# A minibinder for peptide-methionine (R)-S-oxide reductase

The target was peptide-methionine (R)-S-oxide reductase, an enzyme that repairs oxidized methionine in proteins. Its binding site consisted mostly of loops, with a few strand residues, and mixed aromatic side chains with charged ones.

Target sequence: MTEQQNQQNSPFDRRAPGPLGDPGRRTEADWREILSPEEYAVLREAGTERPFTGRYWDEFSPGTYSCRACGAQLFSAQTKFDARCGWPSFFAPLAEDRVRYIRDSSLGMERIEVRCASCDSHLGHVFEGEGLGTPTDLRYCMNSVSLDFTPEQA

Starting 64-residue minibinder: QNRDSKESREYREDLAIYLAASRRYQGRGLSAEEVIRILQESYAHNPGAMNPLAYREAIALLRA

This is the structural model for those sequences.
Amino acid sequence: MTEQQNQQNSPFDRRAPGPLGDPGRRTEADWREILSPEEYAVLREAGTERPFTGRYWDEFSPGTYSCRACGAQLFSAQTKFDARCGWPSFFAPLAEDRVRYIRDSSLGMERIEVRCASCDSHLGHVFEGEGLGTPTDLRYCMNSVSLDFTPEQA
Amino acid sequence: QNRDSKESREYREDLAIYLAASRRYQGRGLSAEEVIRILQESYAHNPGAMNPLAYREAIALLRA
Repeated sequence: MTEQQNQQNSPFDRRAPGPLGDPGRRTEADWREILSPEEYAVLREAGTERPFTGRYWDEFSPGTYSCRACGAQLFSAQTKFDARCGWPSFFAPLAEDRVRYIRDSSLGMERIEVRCASCDSHLGHVFEGEGLGTPTDLRYCMNSVSLDFTPEQA
Repeated sequence: QNRDSKESREYREDLAIYLAASRRYQGRGLSAEEVIRILQESYAHNPGAMNPLAYREAIALLRA
């Protein structure tokens, strides 16, 4: 007899380790089970969503953007701005330890890839020195597919 | 190669994306000239993200 477990809150089913928890133990096969094919292609295979198609390129409500793969908090809407590029853009992460940076020469030019520091999922790229008038002169150009938005409660 | 080749499919999808974004901006009150500038900035911003023929066609349709 197969019985569906009704213990979502069972101690053995809880997956709530701290910020450095089990996302780093997941295999790519695990990620394929958790993520949709589109999410996997972006988060794990470093794909880029097409501009203007994501959920957040025109989202400016207050709140927090977290990694879609592992739930780590990455950006505040307070640093979000309209770069008019078709992707959600931020001028700073929540803290410097939330992301990591990798040099990327894949398109015949030098770019800096940004990954989630917790699960190493691909988020997008960061650009500097563009003169856009933001406090940091940085543009974290992120894929909406890589993010989950939690609106701030009033 | 067929009509469903990767490049042909990307052209049709990318054109539809640009046209939908254009309608969304124009629905917010932007002029065609303002939308053209936005598409130009987006296209230049991440080279290789979008099919160049779809980009040129979207611009041409906004100028019409």

All structures and binding outcomes here were computed predictions, not measurements.

In the starting model, the binder's first helix ran along target Arg50, Phe52, Thr53, Trp57 and Asp58. Its second helix met target Phe52, Arg84, Cys85 and Arg139, and the following loop reached target Pro51 and Trp87. Each step was made on, and compared with, the parent sequence, meaning the best design up to that point.

## Polar contacts of the helices and loop

Step 1 was Asp14→Leu, in the first helix, and the variant's predicted affinity sank below that of the parent sequence. The aspartate had formed a salt bridge with target Arg50. Leucine still lay against that arginine but could not pair with its charge, and binder Met50 lost touch with it too. New contacts farther along the helix did not compensate, which suggested that position 14 preferred a polar side chain.

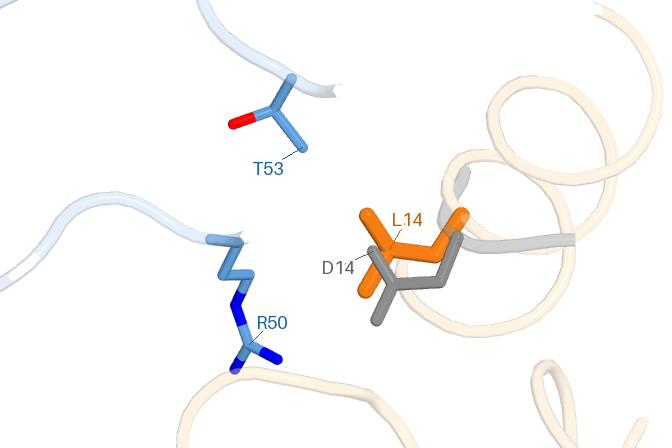
Asp14→Leu near target Arg50 and Thr53, with the old binder laid onto the new pose, the old side chain in gray, the new one in orange and target residues in blue. These views use one predicted model apiece and draw its polar contacts as dashes; the text goes by what most predictions agree on, which may be fewer bonds.

When the binder took on Pro47→Arg in step 2, the computed result was essentially no change in binding. This loop proline had only grazed target Leu107 and Met109, and arginine brushed Met109 alone. Neither hydrophobic residue offered a partner for a charge. A salt bridge appeared between binder Arg28 and target Asp58, but the replacement was not kept.

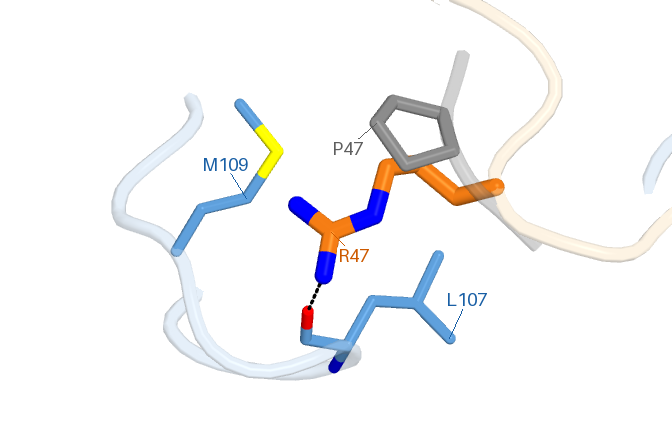
Pro47→Arg beside target Leu107 and Met109.

Glu41→Arg, made in the second helix in step 3, was predicted to be a large improvement. Glutamate had scarcely reached target Arg84, whereas arginine hydrogen-bonded to the backbone of target Ala83. Elsewhere, binder Tyr18 met target Phe52, and binder Arg28 paired with target Asp58. The gain may have come as much from removing a poorly placed carboxylate as from anything particular to arginine. Arg41 entered the parent sequence.

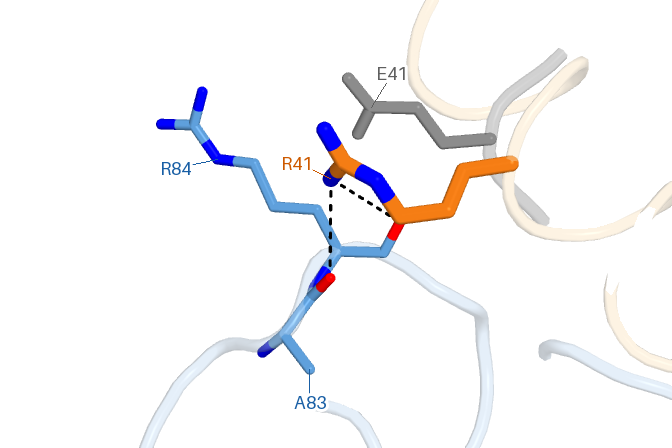
Glu41→Arg with target Ala83 and Arg84.

In step 4, the modelled interaction between the target and the Arg24→Lys variant was about the same as before. Like arginine, lysine reached from the first helix to rest on target Trp57 and form a salt bridge with target Asp58. Either long, positive side chain apparently served, and Arg24 stayed.

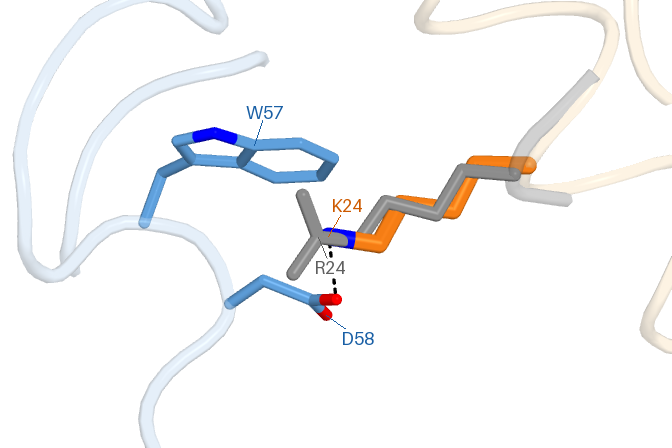
Arg24→Lys with target Trp57 and Asp58.

Step 5 combined Ile38→Val with Asn46→Asp, and the pair was predicted to make a better binder than the parent sequence. In the second helix, valine preserved isoleucine's contacts with target Phe52 and Arg84 using one carbon fewer. In the loop, asparagine had only skimmed target Thr48 and Trp87, while aspartate settled against Thr48 and hydrogen-bonded to it. Binder Tyr25 also gained contact with target Arg84. The new hydrogen bond was a plausible cause, but neither replacement was tested alone. Both were carried forward.

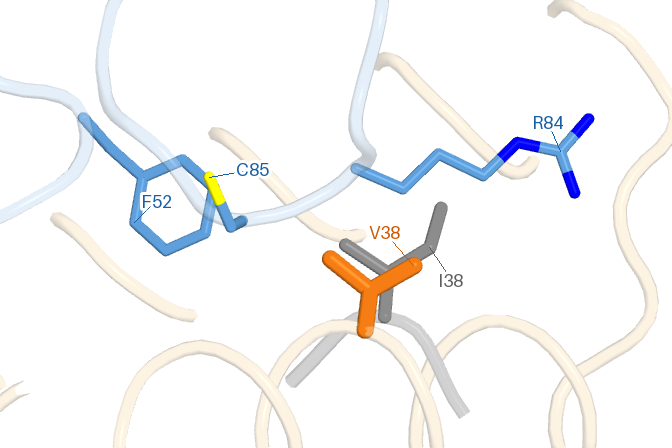
Ile38→Val among target Phe52, Arg84 and Cys85.

Given Asp14→Gln in step 6, the binder was expected to bind the target much as before. Glutamine lay against target Arg50 without the aspartate's salt bridge, and binder Glu10, one helical turn away, formed one instead. Set beside the leucine result, this suggested that a neutral polar residue sufficed when a neighbor supplied the charge. Asp14 remained.

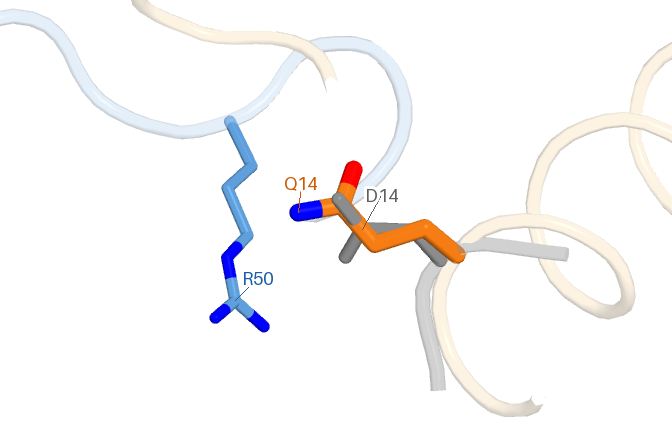
Asp14→Gln next to target Arg50.

Step 7 paired Ile17→Ala with Asp46→Arg, and predicted affinity fell far below that of the parent sequence. Binder Ile17 had covered target Phe52 and Thr53 from the first helix, and binder Asp46 had hydrogen-bonded to target Thr48. The variant could not be placed reliably on the target, so its contacts were unknown. Lost hydrophobic surface, the reversed loop charge or both could have been responsible.

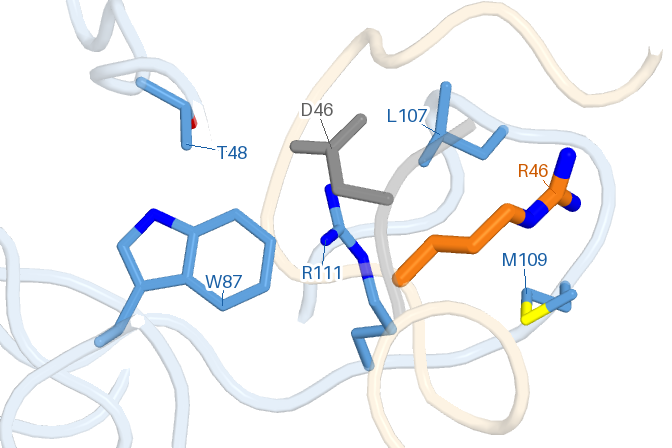
Asp46→Arg with target Thr48, Trp87, Leu107, Met109 and Arg111.

## The surface from target Phe52 to Arg139

When the binder took on Ala21→Tyr and Val38→Tyr in step 8, the result was a large predicted loss of binding. Both original side chains had touched target Phe52, one from each helix. Binder Tyr21 still did, but Tyr38 retained only target Arg84. The hydrogen bond from binder Tyr25 to target Asp82 disappeared, as did the salt bridge from binder Arg28 to target Asp58. The added bulk probably disturbed a close fit, though this step could not divide the blame.

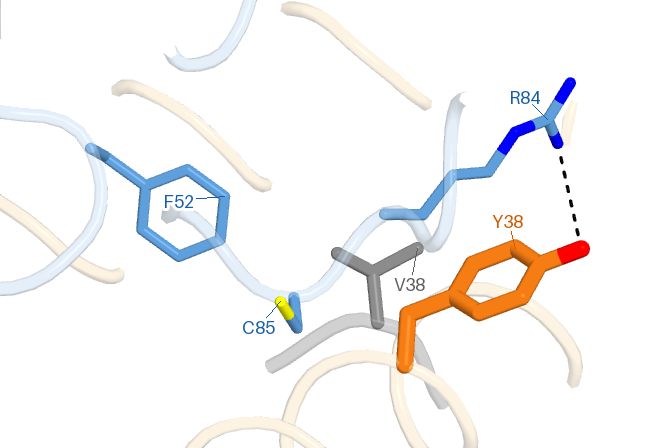
Val38→Tyr with target Phe52, Arg84 and Cys85.

Leu30→Trp with Arg41→Tyr, in step 9, was computed to be a major setback. In the loop between the helices, tryptophan leaned on target Arg84 as leucine had. Tyrosine exchanged the arginine's hydrogen bond to target Ala83 for bonds to target Glu130 and Arg139. Meanwhile, binder Tyr25 lost target Asp82 and Arg84, and binder Ser42 shifted its hydrogen bond from the backbone of target Cys85 to that of Gly86. These disruptions may have outweighed the new bonds, but neither replacement was isolated.

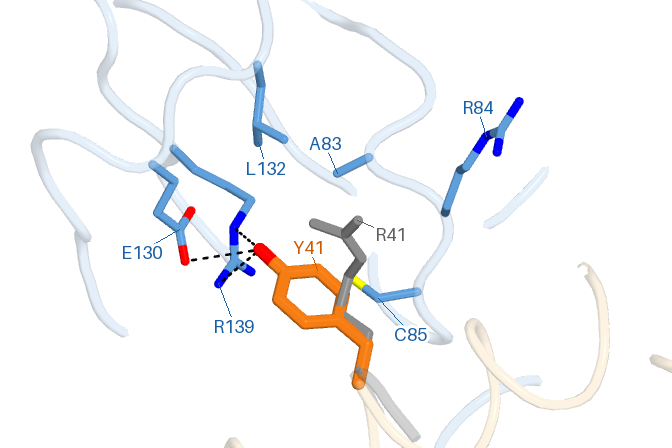
Arg41→Tyr amid target Ala83, Arg84, Cys85, Glu130, Leu132 and Arg139.

Step 10 introduced His45→Thr in the second helix, and the modelled interaction with the target benefited. Threonine kept the histidine's contacts with target Trp87, Phe127 and Cys141. It also hydrogen-bonded to target Arg139 and, through its own backbone, to target Arg111. A compact side chain with both a methyl and a hydroxyl seemed to suit this partly aromatic, partly polar patch. Thr45 joined the parent sequence.

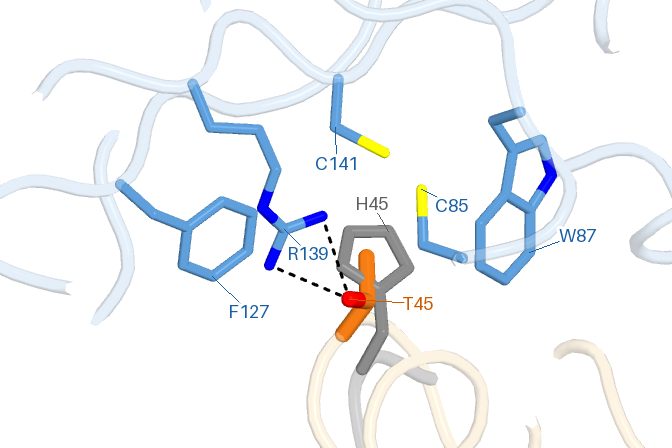
His45→Thr with target Cys85, Trp87, Phe127, Arg139 and Cys141.

## Around the target's Asp82–Trp87 loop

Against the parent sequence, Val38→Tyr alone in step 11 was predicted to leave a far poorer binder. Tyrosine added a hydrogen bond to target Arg84 but gave up valine's contact with target Phe52. Binder Tyr25 again lost its bond to target Asp82, and binder Ser42 parted from target Trp87. The ring was probably too large for the space, and could by itself have accounted for the loss in step 8.

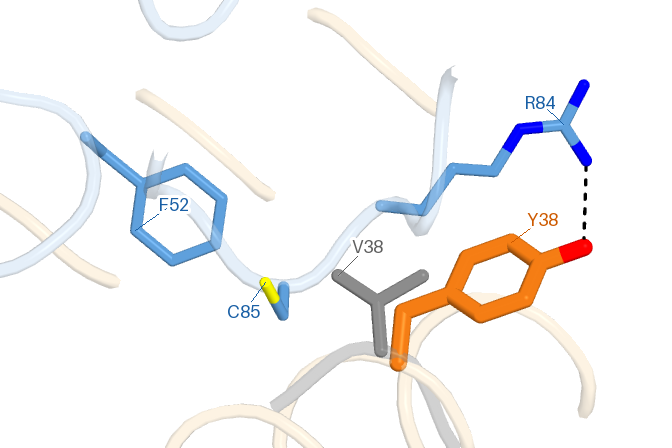
The single replacement Val38→Tyr near target Phe52, Arg84 and Cys85.

Given Tyr25→Lys in step 12, the binder was expected to bind the target worse. From the first helix, tyrosine had lain against target Trp57, Asp82 and Arg84 while hydrogen-bonding to Asp82. Lysine offered just a salt bridge to that aspartate. A charge pair apparently could not replace the broad surface of the ring.

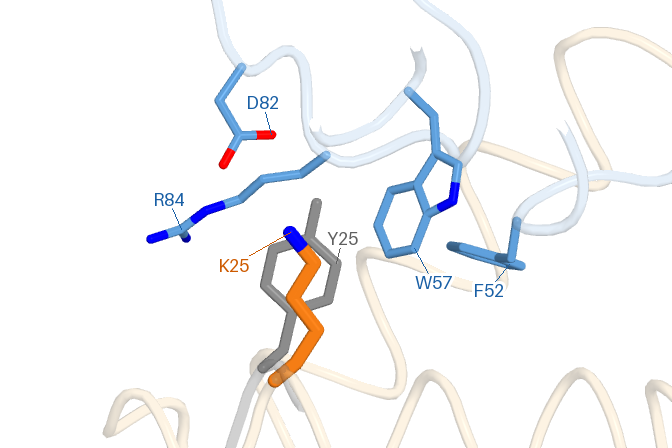
Tyr25→Lys with target Phe52, Trp57, Asp82 and Arg84.

In step 13, the Val38→Gln variant's computed affinity dropped below that of the parent sequence. Glutamine stayed against target Arg84 but lost target Phe52, and binder Ser42 traded its packing on target Trp87 for Cys85. A polar amide was presumably a poorer neighbor for the phenyl ring than valine's methyl groups.

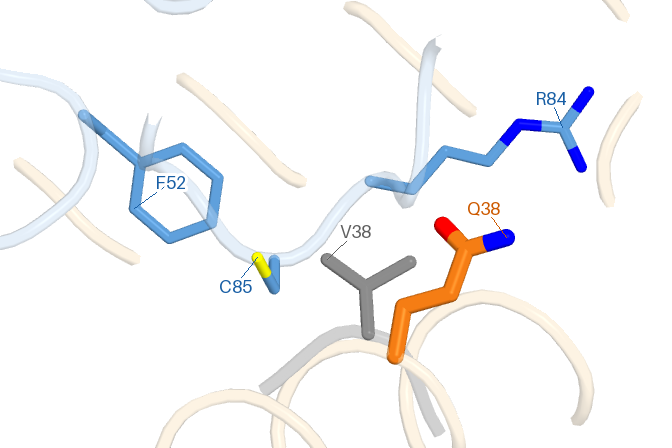
Val38→Gln beside target Phe52, Arg84 and Cys85.

When the binder took on Ser42→Leu in step 14, the modelled result was a severe loss of binding. In the second helix, serine had hydrogen-bonded to the backbone of target Cys85 and touched target Trp87. Leucine contacted target Pro51, Phe52, Cys85 and Trp87 but had no hydroxyl for that bond. In the first helix, binder Arg24 lost its salt bridge to target Asp58, and binder Tyr25 lost target Trp57 and its bond to Asp82. The larger residue seemed to force a poorer fit despite touching more of the target.

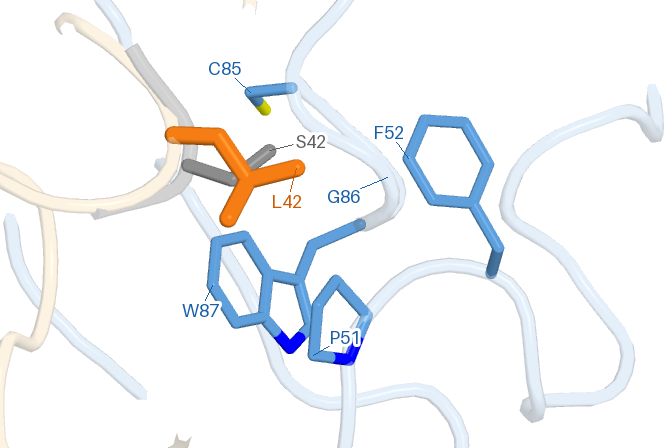
Ser42→Leu among target Pro51, Phe52, Cys85, Gly86 and Trp87.

Arg41→Gln, in step 15, was predicted to be a wash. Glutamine kept contact with target Cys85 but lost the hydrogen bond to target Ala83 and the packing on target Leu132 and Arg139. It also removed a positive charge from beside Arg139, which may have offset those losses. The result supported the idea that step 3 owed much to removing glutamate. Arg41 was retained.

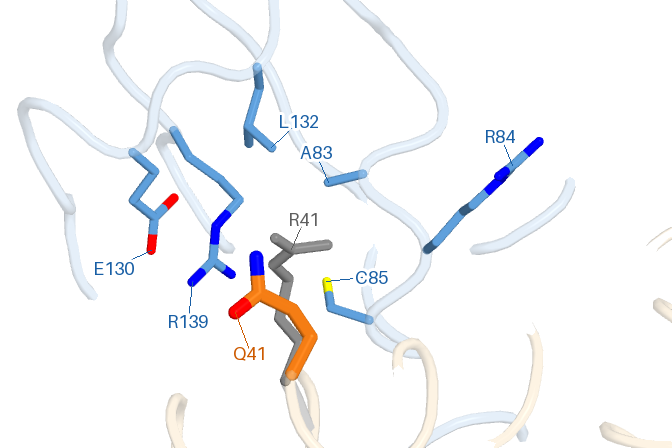
Arg41→Gln with target Ala83, Arg84, Cys85, Glu130, Leu132 and Arg139.

## The helix faces over target Phe52 and Trp57

Step 16 brought Ala21→Trp and Arg24→Tyr into the first helix, and the predicted interaction suffered badly. Tryptophan extended alanine's contact with target Phe52 by bonding to its backbone and reaching target Trp57. Tyrosine stayed on Trp57 but could not form the salt bridge to target Asp58. Binder Ile17 lost target Phe52, while binder Tyr25 lost target Trp57 and its bond to Asp82. Crowding and the missing charge were both plausible causes and could not be separated.

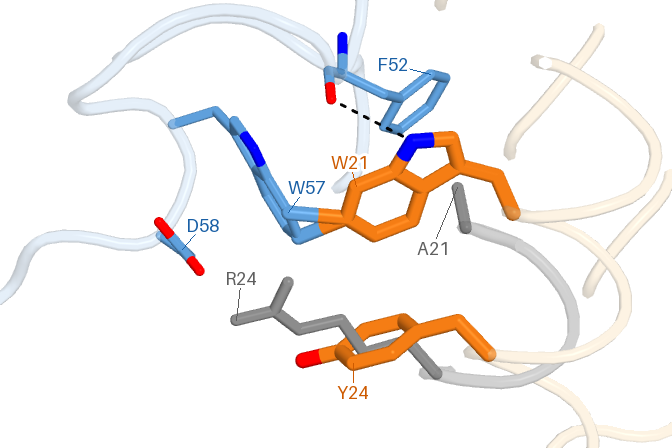
Ala21→Trp and Arg24→Tyr with target Phe52, Trp57 and Asp58.

Compared with the parent sequence, Val38→Glu in step 17 was predicted to give a poorer binder. Glutamate rested on target Arg84 without forming a salt bridge and, like tyrosine and glutamine, lost target Phe52. Binder Tyr25 also moved its hydrogen bond from target Asp82 to the backbone of Arg84. Nonpolar contact with Phe52 appeared to matter more here than matching the nearby charge.

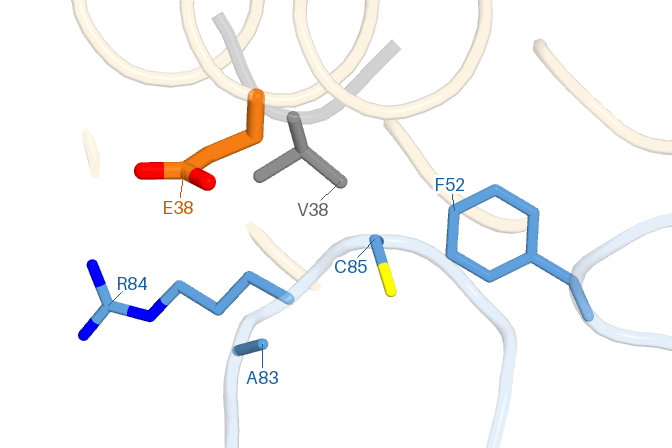
Val38→Glu near target Phe52, Ala83, Arg84 and Cys85.

Given Ser42→Arg in step 18, the binder was expected to bind far worse. Arginine spread over the same target residues as leucine had, and likewise forfeited the hydrogen bond to target Cys85. In the binder's loop, Asp46 and Ala49 no longer packed against target Thr48. With both a hydrophobic and a charged substitute faring so poorly, serine's small size and hydroxyl were the likely requirements.

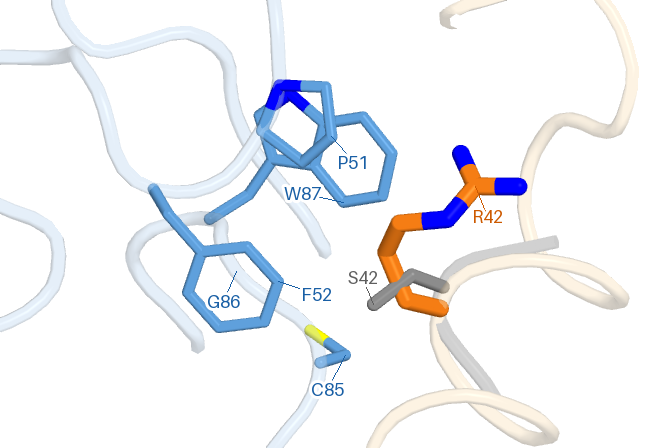
Ser42→Arg with target Pro51, Phe52, Cys85, Gly86 and Trp87.

In step 19, the Tyr25→Arg variant's predicted affinity sank below that of the parent sequence. Like lysine, arginine formed a salt bridge with target Asp82 but lost the ring's packing on target Trp57 and Arg84. It also placed a positive charge near Arg84. The shared loss of packing was the simplest explanation for both variants.

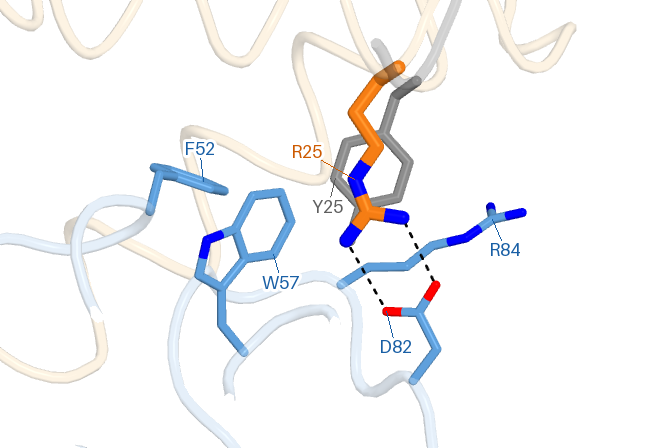
Tyr25→Arg beside target Phe52, Trp57, Asp82 and Arg84.

## The whole interface

The best design was the parent sequence established in step 10, carrying Ile38→Val, Glu41→Arg, His45→Thr and Asn46→Asp. It was predicted to bind far better than the starting design, and its interface was modelled with confidence.

Final sequence: QNRDSKESREYREDLAIYLAASRRYQGRGLSAEEVIRVLQRSYATDPGAMNPLAYREAIALLRA

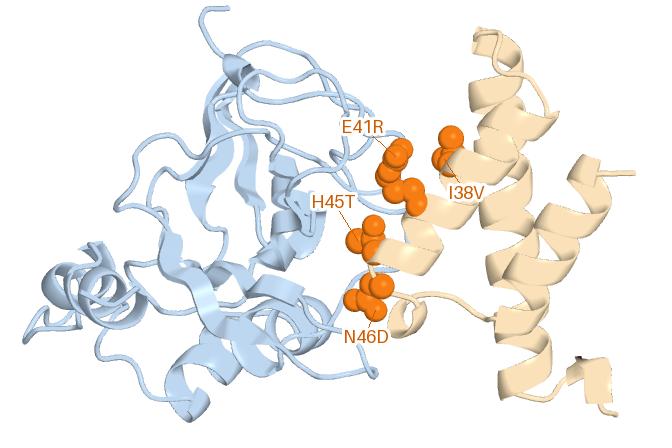
The final complex, with the target in pale blue, the binder in pale orange and side chains that differ from the start as orange spheres.

The predictions favored nonpolar side chains around target Phe52, supplied by binder Ile17, Ala21, Val38 and Leu39. The evidence was clearest at position 38, where a compact aliphatic residue beat aromatic, amide and acidic ones. They also favored tyrosine at binder position 25, spanning target Trp57, Asp82 and Arg84, and small hydroxyl residues at 42 and 45, bonding to the target's Cys85 backbone and Arg139 respectively. Binder Asp46 suited target Thr48 and Arg111, although its benefit was seen only together with Val38.

Other binder positions were more tolerant: 14 accepted aspartate or glutamine, 24 arginine or lysine, 41 arginine or glutamine, and 47 proline or arginine. The predictions argued against leucine at 14, glutamate at 41, basic residues at 25 and, most strongly, bulky side chains at 38 or 42. Large rings at 21 were suspect but were tried only in pairs. On this target, the extra contacts of a bigger side chain often came at the expense of those its neighbors already made.